# Swapping residues on a minibinder for a DUF4920 domain protein

The binder covered a surface where a short helical stretch and its following loop lay alongside strand residues and a turn, presenting a mix of hydrophobic and charged side chains. The target was a DUF4920 domain-containing protein from Verrucomicrobiota, possibly just one domain of it.

Target sequence: MRITLLLPLCLFLVTGCHHAPRNVLGKPPRGPQYSILSIKAGTTPPQVCLRGVMIEKCPVAGCWFRLRDSTGVIKVDTKAAGFVVVNVPVQQTLTVAGKVALDGDDVVIQASGIRY

Starting binder, 90 residues: DIEERLRFAFRLQRAHLKSIARELEREIRRGEEGSEKKRRKLAIVRMALEILDEMEEEFERIIDEGDEKLEEMRKRLKAFFITLQAILAA

Modelled complex:
Amino acid sequence: MRITLLLPLCLFLVTGCHHAPRNVLGKPPRGPQYSILSIKAGTTPPQVCLRGVMIEKCPVAGCWFRLRDSTGVIKVDTKAAGFVVVNVPVQQTLTVAGKVALDGDDVVIQASGIRY
Amino acid sequence: DIEERLRFAFRLQRAHLKSIARELEREIRRGEEGSEKKRRKLAIVRMALEILDEMEEEFERIIDEGDEKLEEMRKRLKAFFITLQAILAA
């Protein structure tokens, strides 16, 4: 009599197939978090994560918002990542990943993704 | 590359200071409360922009002197910005 090992296919599907949380837009943020002050000082890497509260968003398309942390406020642009924040309420705490950039005189984050 | 990062740091700090100056100018035009304090802050920001220009001129002179000189400039620029933000918050 040989022992037949039944490998439960459901276990592999459950562990390997996990949908992105509904509170994530774009690419899930990963990496160390930086303050808005340090970002504006130019002391961070070009790609950053940051955490704060959405205090304002574009009322029309939701393609940008303003994020506040304990050190300041920064504009976050979501257009290049192909998502909008229409369904994310103001006063929501978010984690943002993106690239530090300039839009005229505005220091902005070109977001790759958010988690809220 | 430290040269590119430092050049971008100057651009970021200049943009931020210009944004503060524009907001102070609007608040002063709009009305009275704290107008003298805001005028003093605006003068500090304008002086800081001149200092930033001088630091950037020095940066352009030291580009060829090696990465150690550029890293020293980067530390000076960071300290300048942090000190300035503390002054403006008071």

Helix 1 of the binder ran across target K40 to G42, V100 to L102, D105 and V107, while helix 3 met target L37, K40, A41 and T43. Each design made one swap in the running best and was compared with it. All structures and outcomes, whether gains, losses or ties, were computational predictions, not measurements.

## 1. F81->Y

The swap F81->Y in binder helix 3 was expected to hurt. Both rings lay against target L37, K40 and A41, so the contacts did not explain the loss. The added hydroxyl may have been costly to bury. The starting design remained the running best.

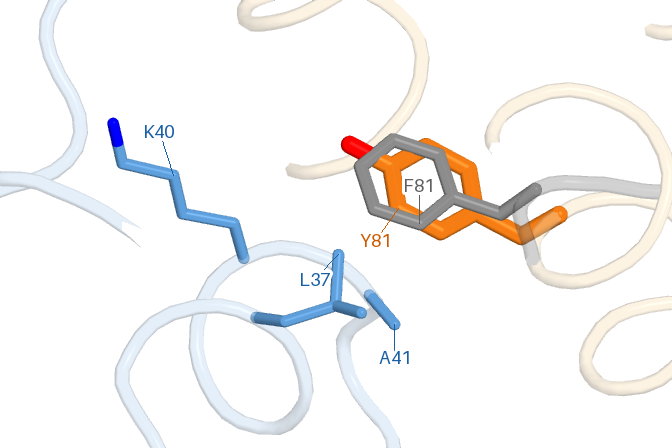
F81->Y beside target L37, K40 and A41, with the old side chain gray, the new one orange and target residues blue. In every panel, a dashed line is a polar contact in that particular model; the discussion ignores those that don't recur across predictions.

## 2. L12->Y

L12->Y in helix 1 gave a poorer predicted binder and was dropped. Leucine had nestled against target V100, L102 and V107, whereas tyrosine faced L37, K40 and A41, and the binder shifted. Among other changes, binder F8 traded target V100 for V107 and binder A9 left target G42. The ring probably did not fit leucine's space.

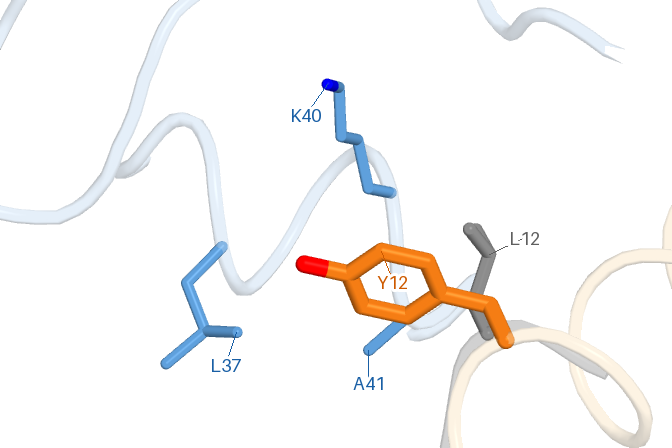
L12->Y with target L37, K40 and A41, the old binder overlaid on the new pose.

## 3. Q13->M

Q13->M in helix 1 was expected to hurt badly, and glutamine stayed. It had rested on target A41 and hydrogen-bonded to its backbone. With methionine, the binder could not be placed reliably. A thioether cannot stand in for an amide's hydrogen bonding, which suggested that this bond helped anchor the helix.

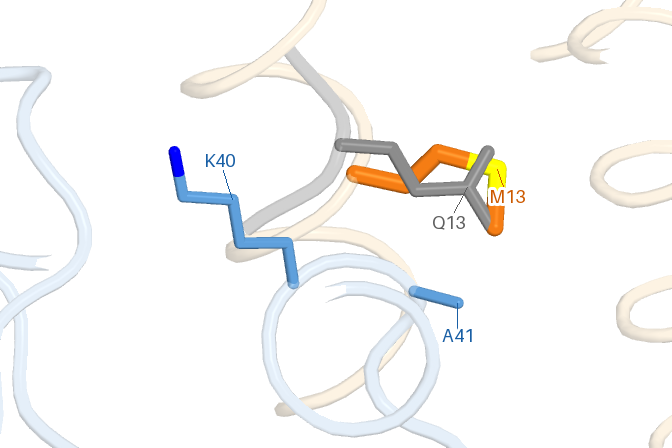
Q13->M near target K40 and A41.

## 4. H16->N

With H16->N in helix 1, the design was a poorer predicted binder. Histidine had leaned on target K40, but asparagine only grazed K40 and D105, perhaps being too short to engage either. The running best did not change.

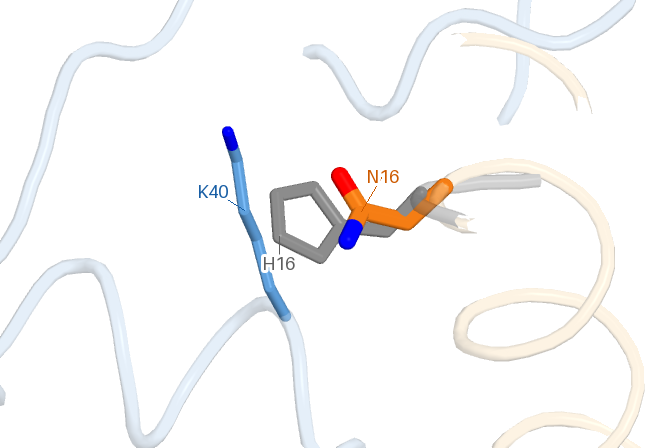
H16->N next to target K40.

## 5. R11->Q

R11->Q in helix 1 was expected to help, and this design became the running best. Arginine had lain against target L102, which glutamine merely brushed, so the contacts offered no explanation. Removing a positive charge from beside a hydrophobic residue was one possible benefit.

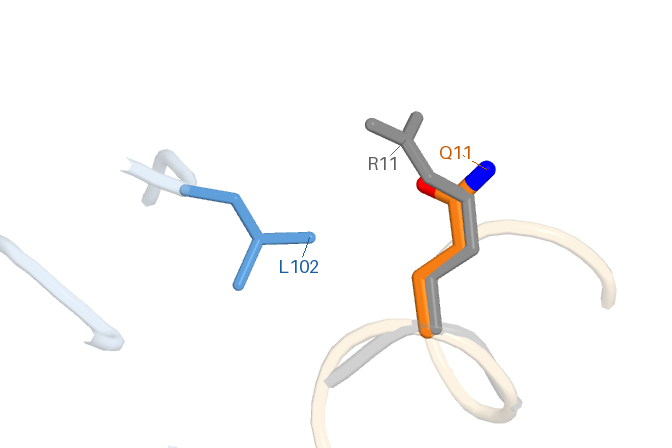
R11->Q next to target L102.

## 6. H16->Q

H16->Q made a better predicted binder and was carried forward with Q11. Glutamine kept histidine's contact with target K40, added a hydrogen bond to its backbone and reached target V107. Being a methylene longer than asparagine plausibly let it span the gap.

Elsewhere, binder A15 met target L102, binder S19 met target D105, and binder R74 hydrogen-bonded to the backbone of target T43. Binder F8, L12 and K18 lost touch with target L102, V100 and D105, respectively.

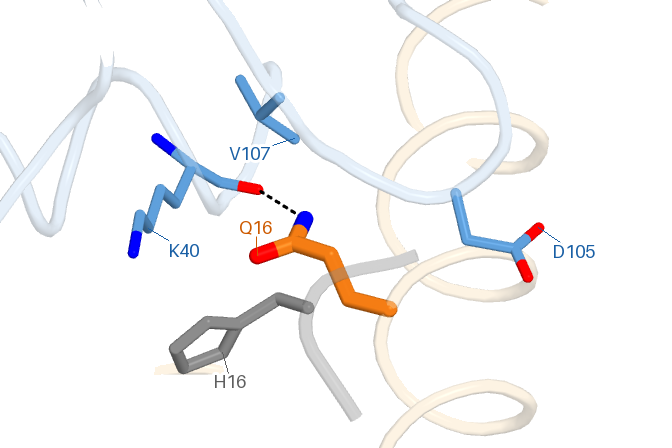
H16->Q among target K40, D105 and V107.

## 7. S19->L

S19->L in helix 1 was expected to do considerable harm. Serine had sat against target D105, and the leucine design had no dependable placement. A bulky hydrocarbon was probably a poor neighbor for the acidic turn, so serine was retained.

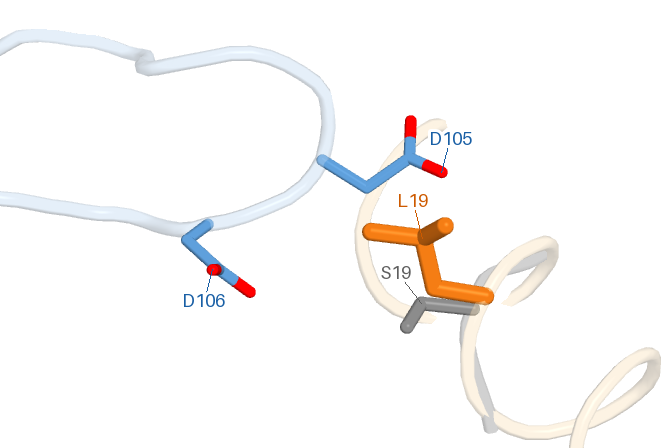
S19->L with target D105 and D106, the variant overlaid on the earlier design's pose.

## 8. L12->I

L12->I left predicted binding about the same. Isoleucine preserved the contacts with target L102 and V107 and added G42, while binder S19 drew away from target D105. The site appeared to accept another branched aliphatic side chain of equal size. The running best kept leucine.

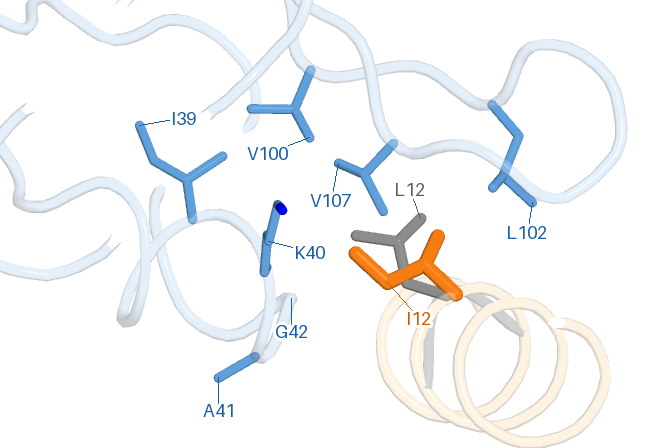
L12->I among target I39 to G42, V100, L102 and V107.

## 9. Q16->E

Q16->E was expected to help, and the design took over as the running best. Glutamate gave up the hydrogen bond to the backbone of target K40 and the contact with V107, but stayed against K40 and formed a salt bridge with it. Similar reach with a complementary charge was the likely advantage.

Binder F8, L12 and K18 also regained their contacts with target L102, V100 and D105. Binder Q11 and A15 moved off target L102, and binder S19 eased away from target D105.

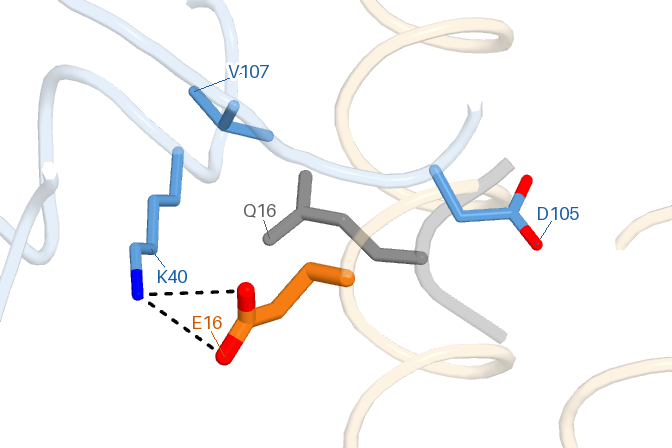
Q16->E among target K40, D105 and V107.

## 10. L12->M

L12->M produced a much poorer predicted binder and was discarded. Methionine still met target V100, L102 and V107 and extended to K40 and G42, but a hydrogen bond from binder R5 to the backbone of target T44 disappeared. The broader contact did not account for the drop. A longer, more flexible chain may have fitted less snugly.

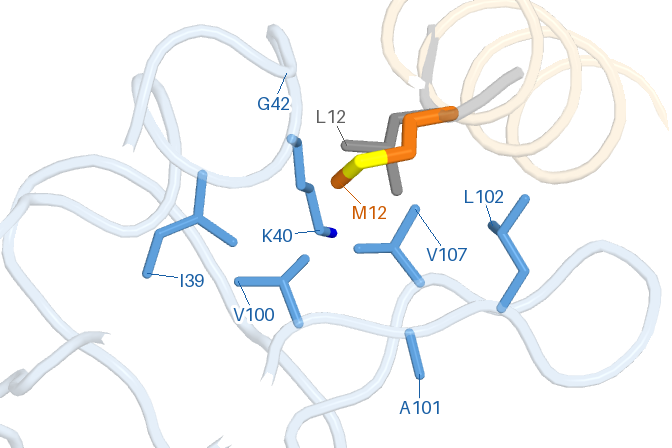
L12->M among target I39, K40, G42, V100 to L102 and V107.

## 11. E16->L

E16->L was expected to hurt severely, leaving no trustworthy model of the complex. Leucine could offer neither glutamate's salt bridge to target K40 nor glutamine's earlier backbone hydrogen bond. The position seemed to need a polar tip, and glutamate stayed.

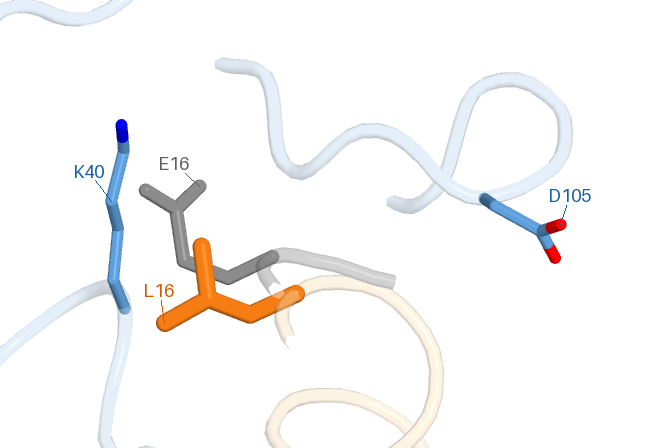
E16->L near target K40 and D105.

## 12. A15->H

After A15->H in helix 1, the design was a far poorer predicted binder. Alanine had sat against target D105, and histidine touched both D105 and L102. Binder Q11 regained target L102, while binder K18 lost target D105. The ring may have crowded the turn, though the contacts alone did not show why the loss was so large. Alanine was kept.

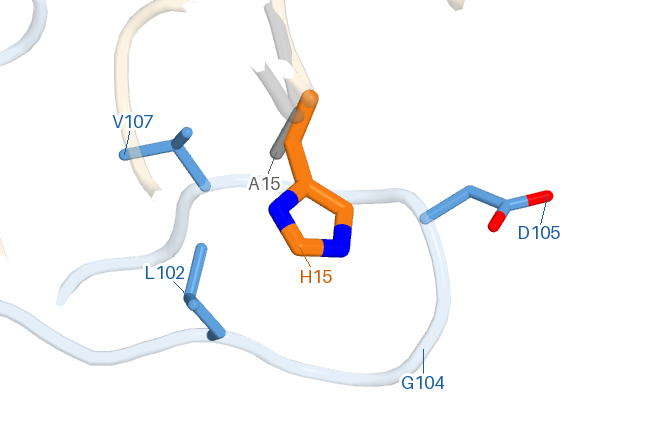
A15->H among target L102, G104, D105 and V107.

## 13. E16->N

E16->N was expected to hurt a great deal and was not kept. The salt bridge to target K40 vanished, and asparagine again made only glancing contact with K40 and D105. As in design 4, polarity without enough reach appeared insufficient.

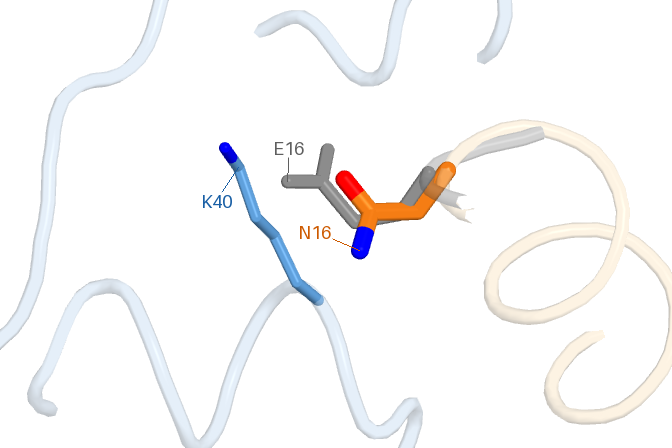
E16->N next to target K40.

## 14. A9->G

A9->G in helix 1 yielded a poorer predicted binder, so alanine remained. Its methyl group had rested on target G42, whereas glycine scarcely reached A41 or G42. The swap probably cost a close fit against the loop, and glycine also tends to destabilize helices.

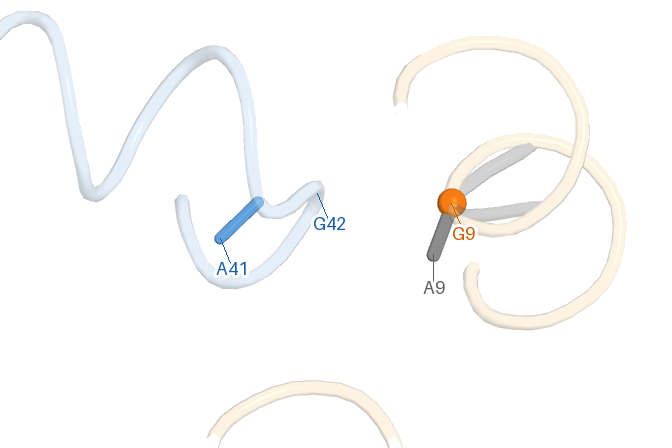
A9->G beside target A41 and G42.

## 15. A15->Y

A15->Y was expected to hurt heavily, and the running best stood. Alanine had fitted against target D105, but with tyrosine the binder's position became uncertain. Taken with the histidine design, this suggested too little room for a ring beside the turn.

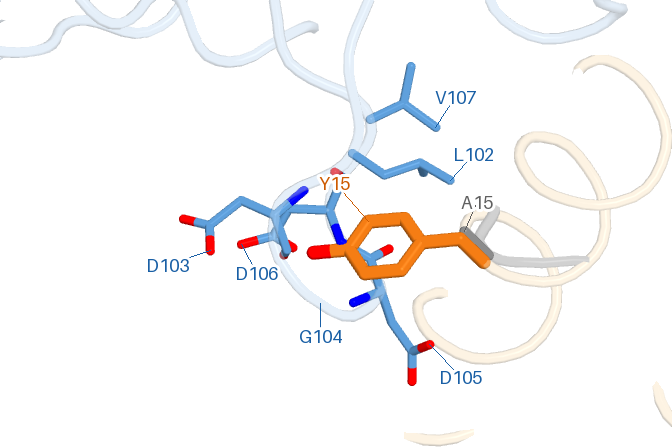
A15->Y with target L102 to V107, the variant overlaid on the earlier design's pose.

## 16. S19->N

S19->N was expected to make little difference. Serine by now only skimmed target D105, while asparagine lay against it and hydrogen-bonded to its backbone and to target D106. These bonds brought no clear predicted gain, perhaps because they replaced bonds to water. Unlike leucine, a small polar residue seemed acceptable here, but the running best kept serine.

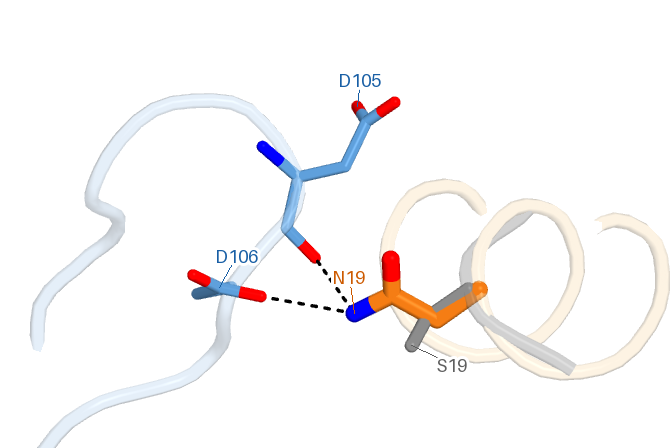
S19->N beside target D105 and D106.

## 17. L12->F

The L12->F design was a much poorer predicted binder and was set aside. Leucine's fit against target V100, L102 and V107 gave way to a complex that could not be modelled with confidence. With tyrosine and methionine also faring worse, shape appeared to matter here as well as hydrophobicity.

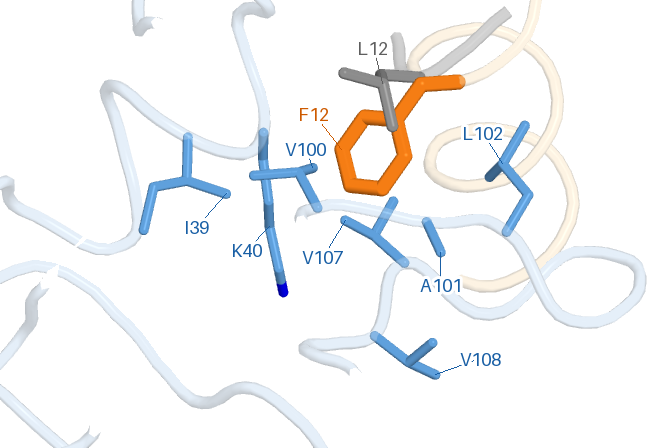
L12->F with target I39, K40, V100 to L102, V107 and V108, the variant overlaid on the earlier design's pose.

## 18. R22->K

R22->K in helix 1 was predicted to be roughly neutral. Lysine lost arginine's packing against target D105 but kept the salt bridge, suggesting that either positive side chain could serve. Arginine stayed in the running best.

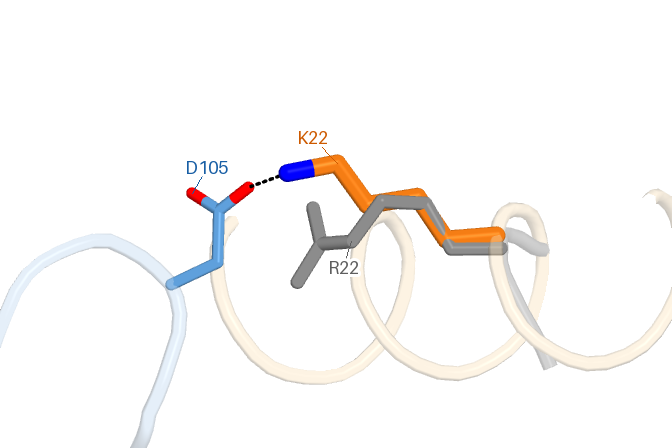
R22->K next to target D105.

## The final design

Design 9 was the best overall, carrying R11->Q and H16->E, the latter reached by way of glutamine. It was a far better predicted binder than the start, and its interface was modelled with confidence.

Final binder: DIEERLRFAFQLQRAELKSIARELEREIRRGEEGSEKKRRKLAIVRMALEILDEMEEEFERIIDEGDEKLEEMRKRLKAFFITLQAILAA

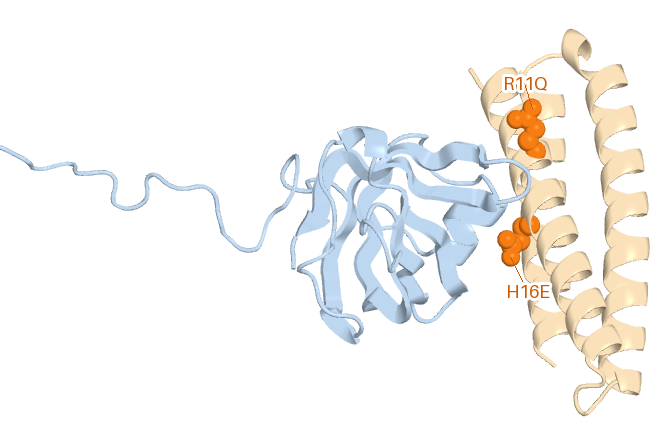
The whole final complex, with the target pale blue, the binder pale orange and side chains that differ from the start as orange spheres.

## What this target wants

The predictions favored a compact, branched aliphatic residue at binder position 12, either leucine or isoleucine, against the hydrophobic patch of target V100, L102 and V107. Aromatic rings and methionine were disfavored there. Binder F8 covered the same patch but was never varied, and at its edge glutamine was preferred to arginine at binder position 11.

Along the target's helical stretch, the predictions favored polar side chains with enough reach. Binder Q13 hydrogen-bonded to the backbone of target A41, and binder E16 paired with target K40. Glutamine was the runner-up at position 16, where asparagine and leucine fared poorly, as did methionine at 13. In binder helix 3, phenylalanine was preferred to tyrosine at 81, with the untested K78 and Q85 meeting target T43 and L37.

Near the target's loops, the predictions favored small binder residues: alanine over glycine at 9, alanine over ring-bearing side chains at 15, and serine or asparagine over leucine at 19. Either arginine or lysine at binder position 22 could pair with target D105. Added bulk or extra contacts alone were no reliable route to better predicted binding.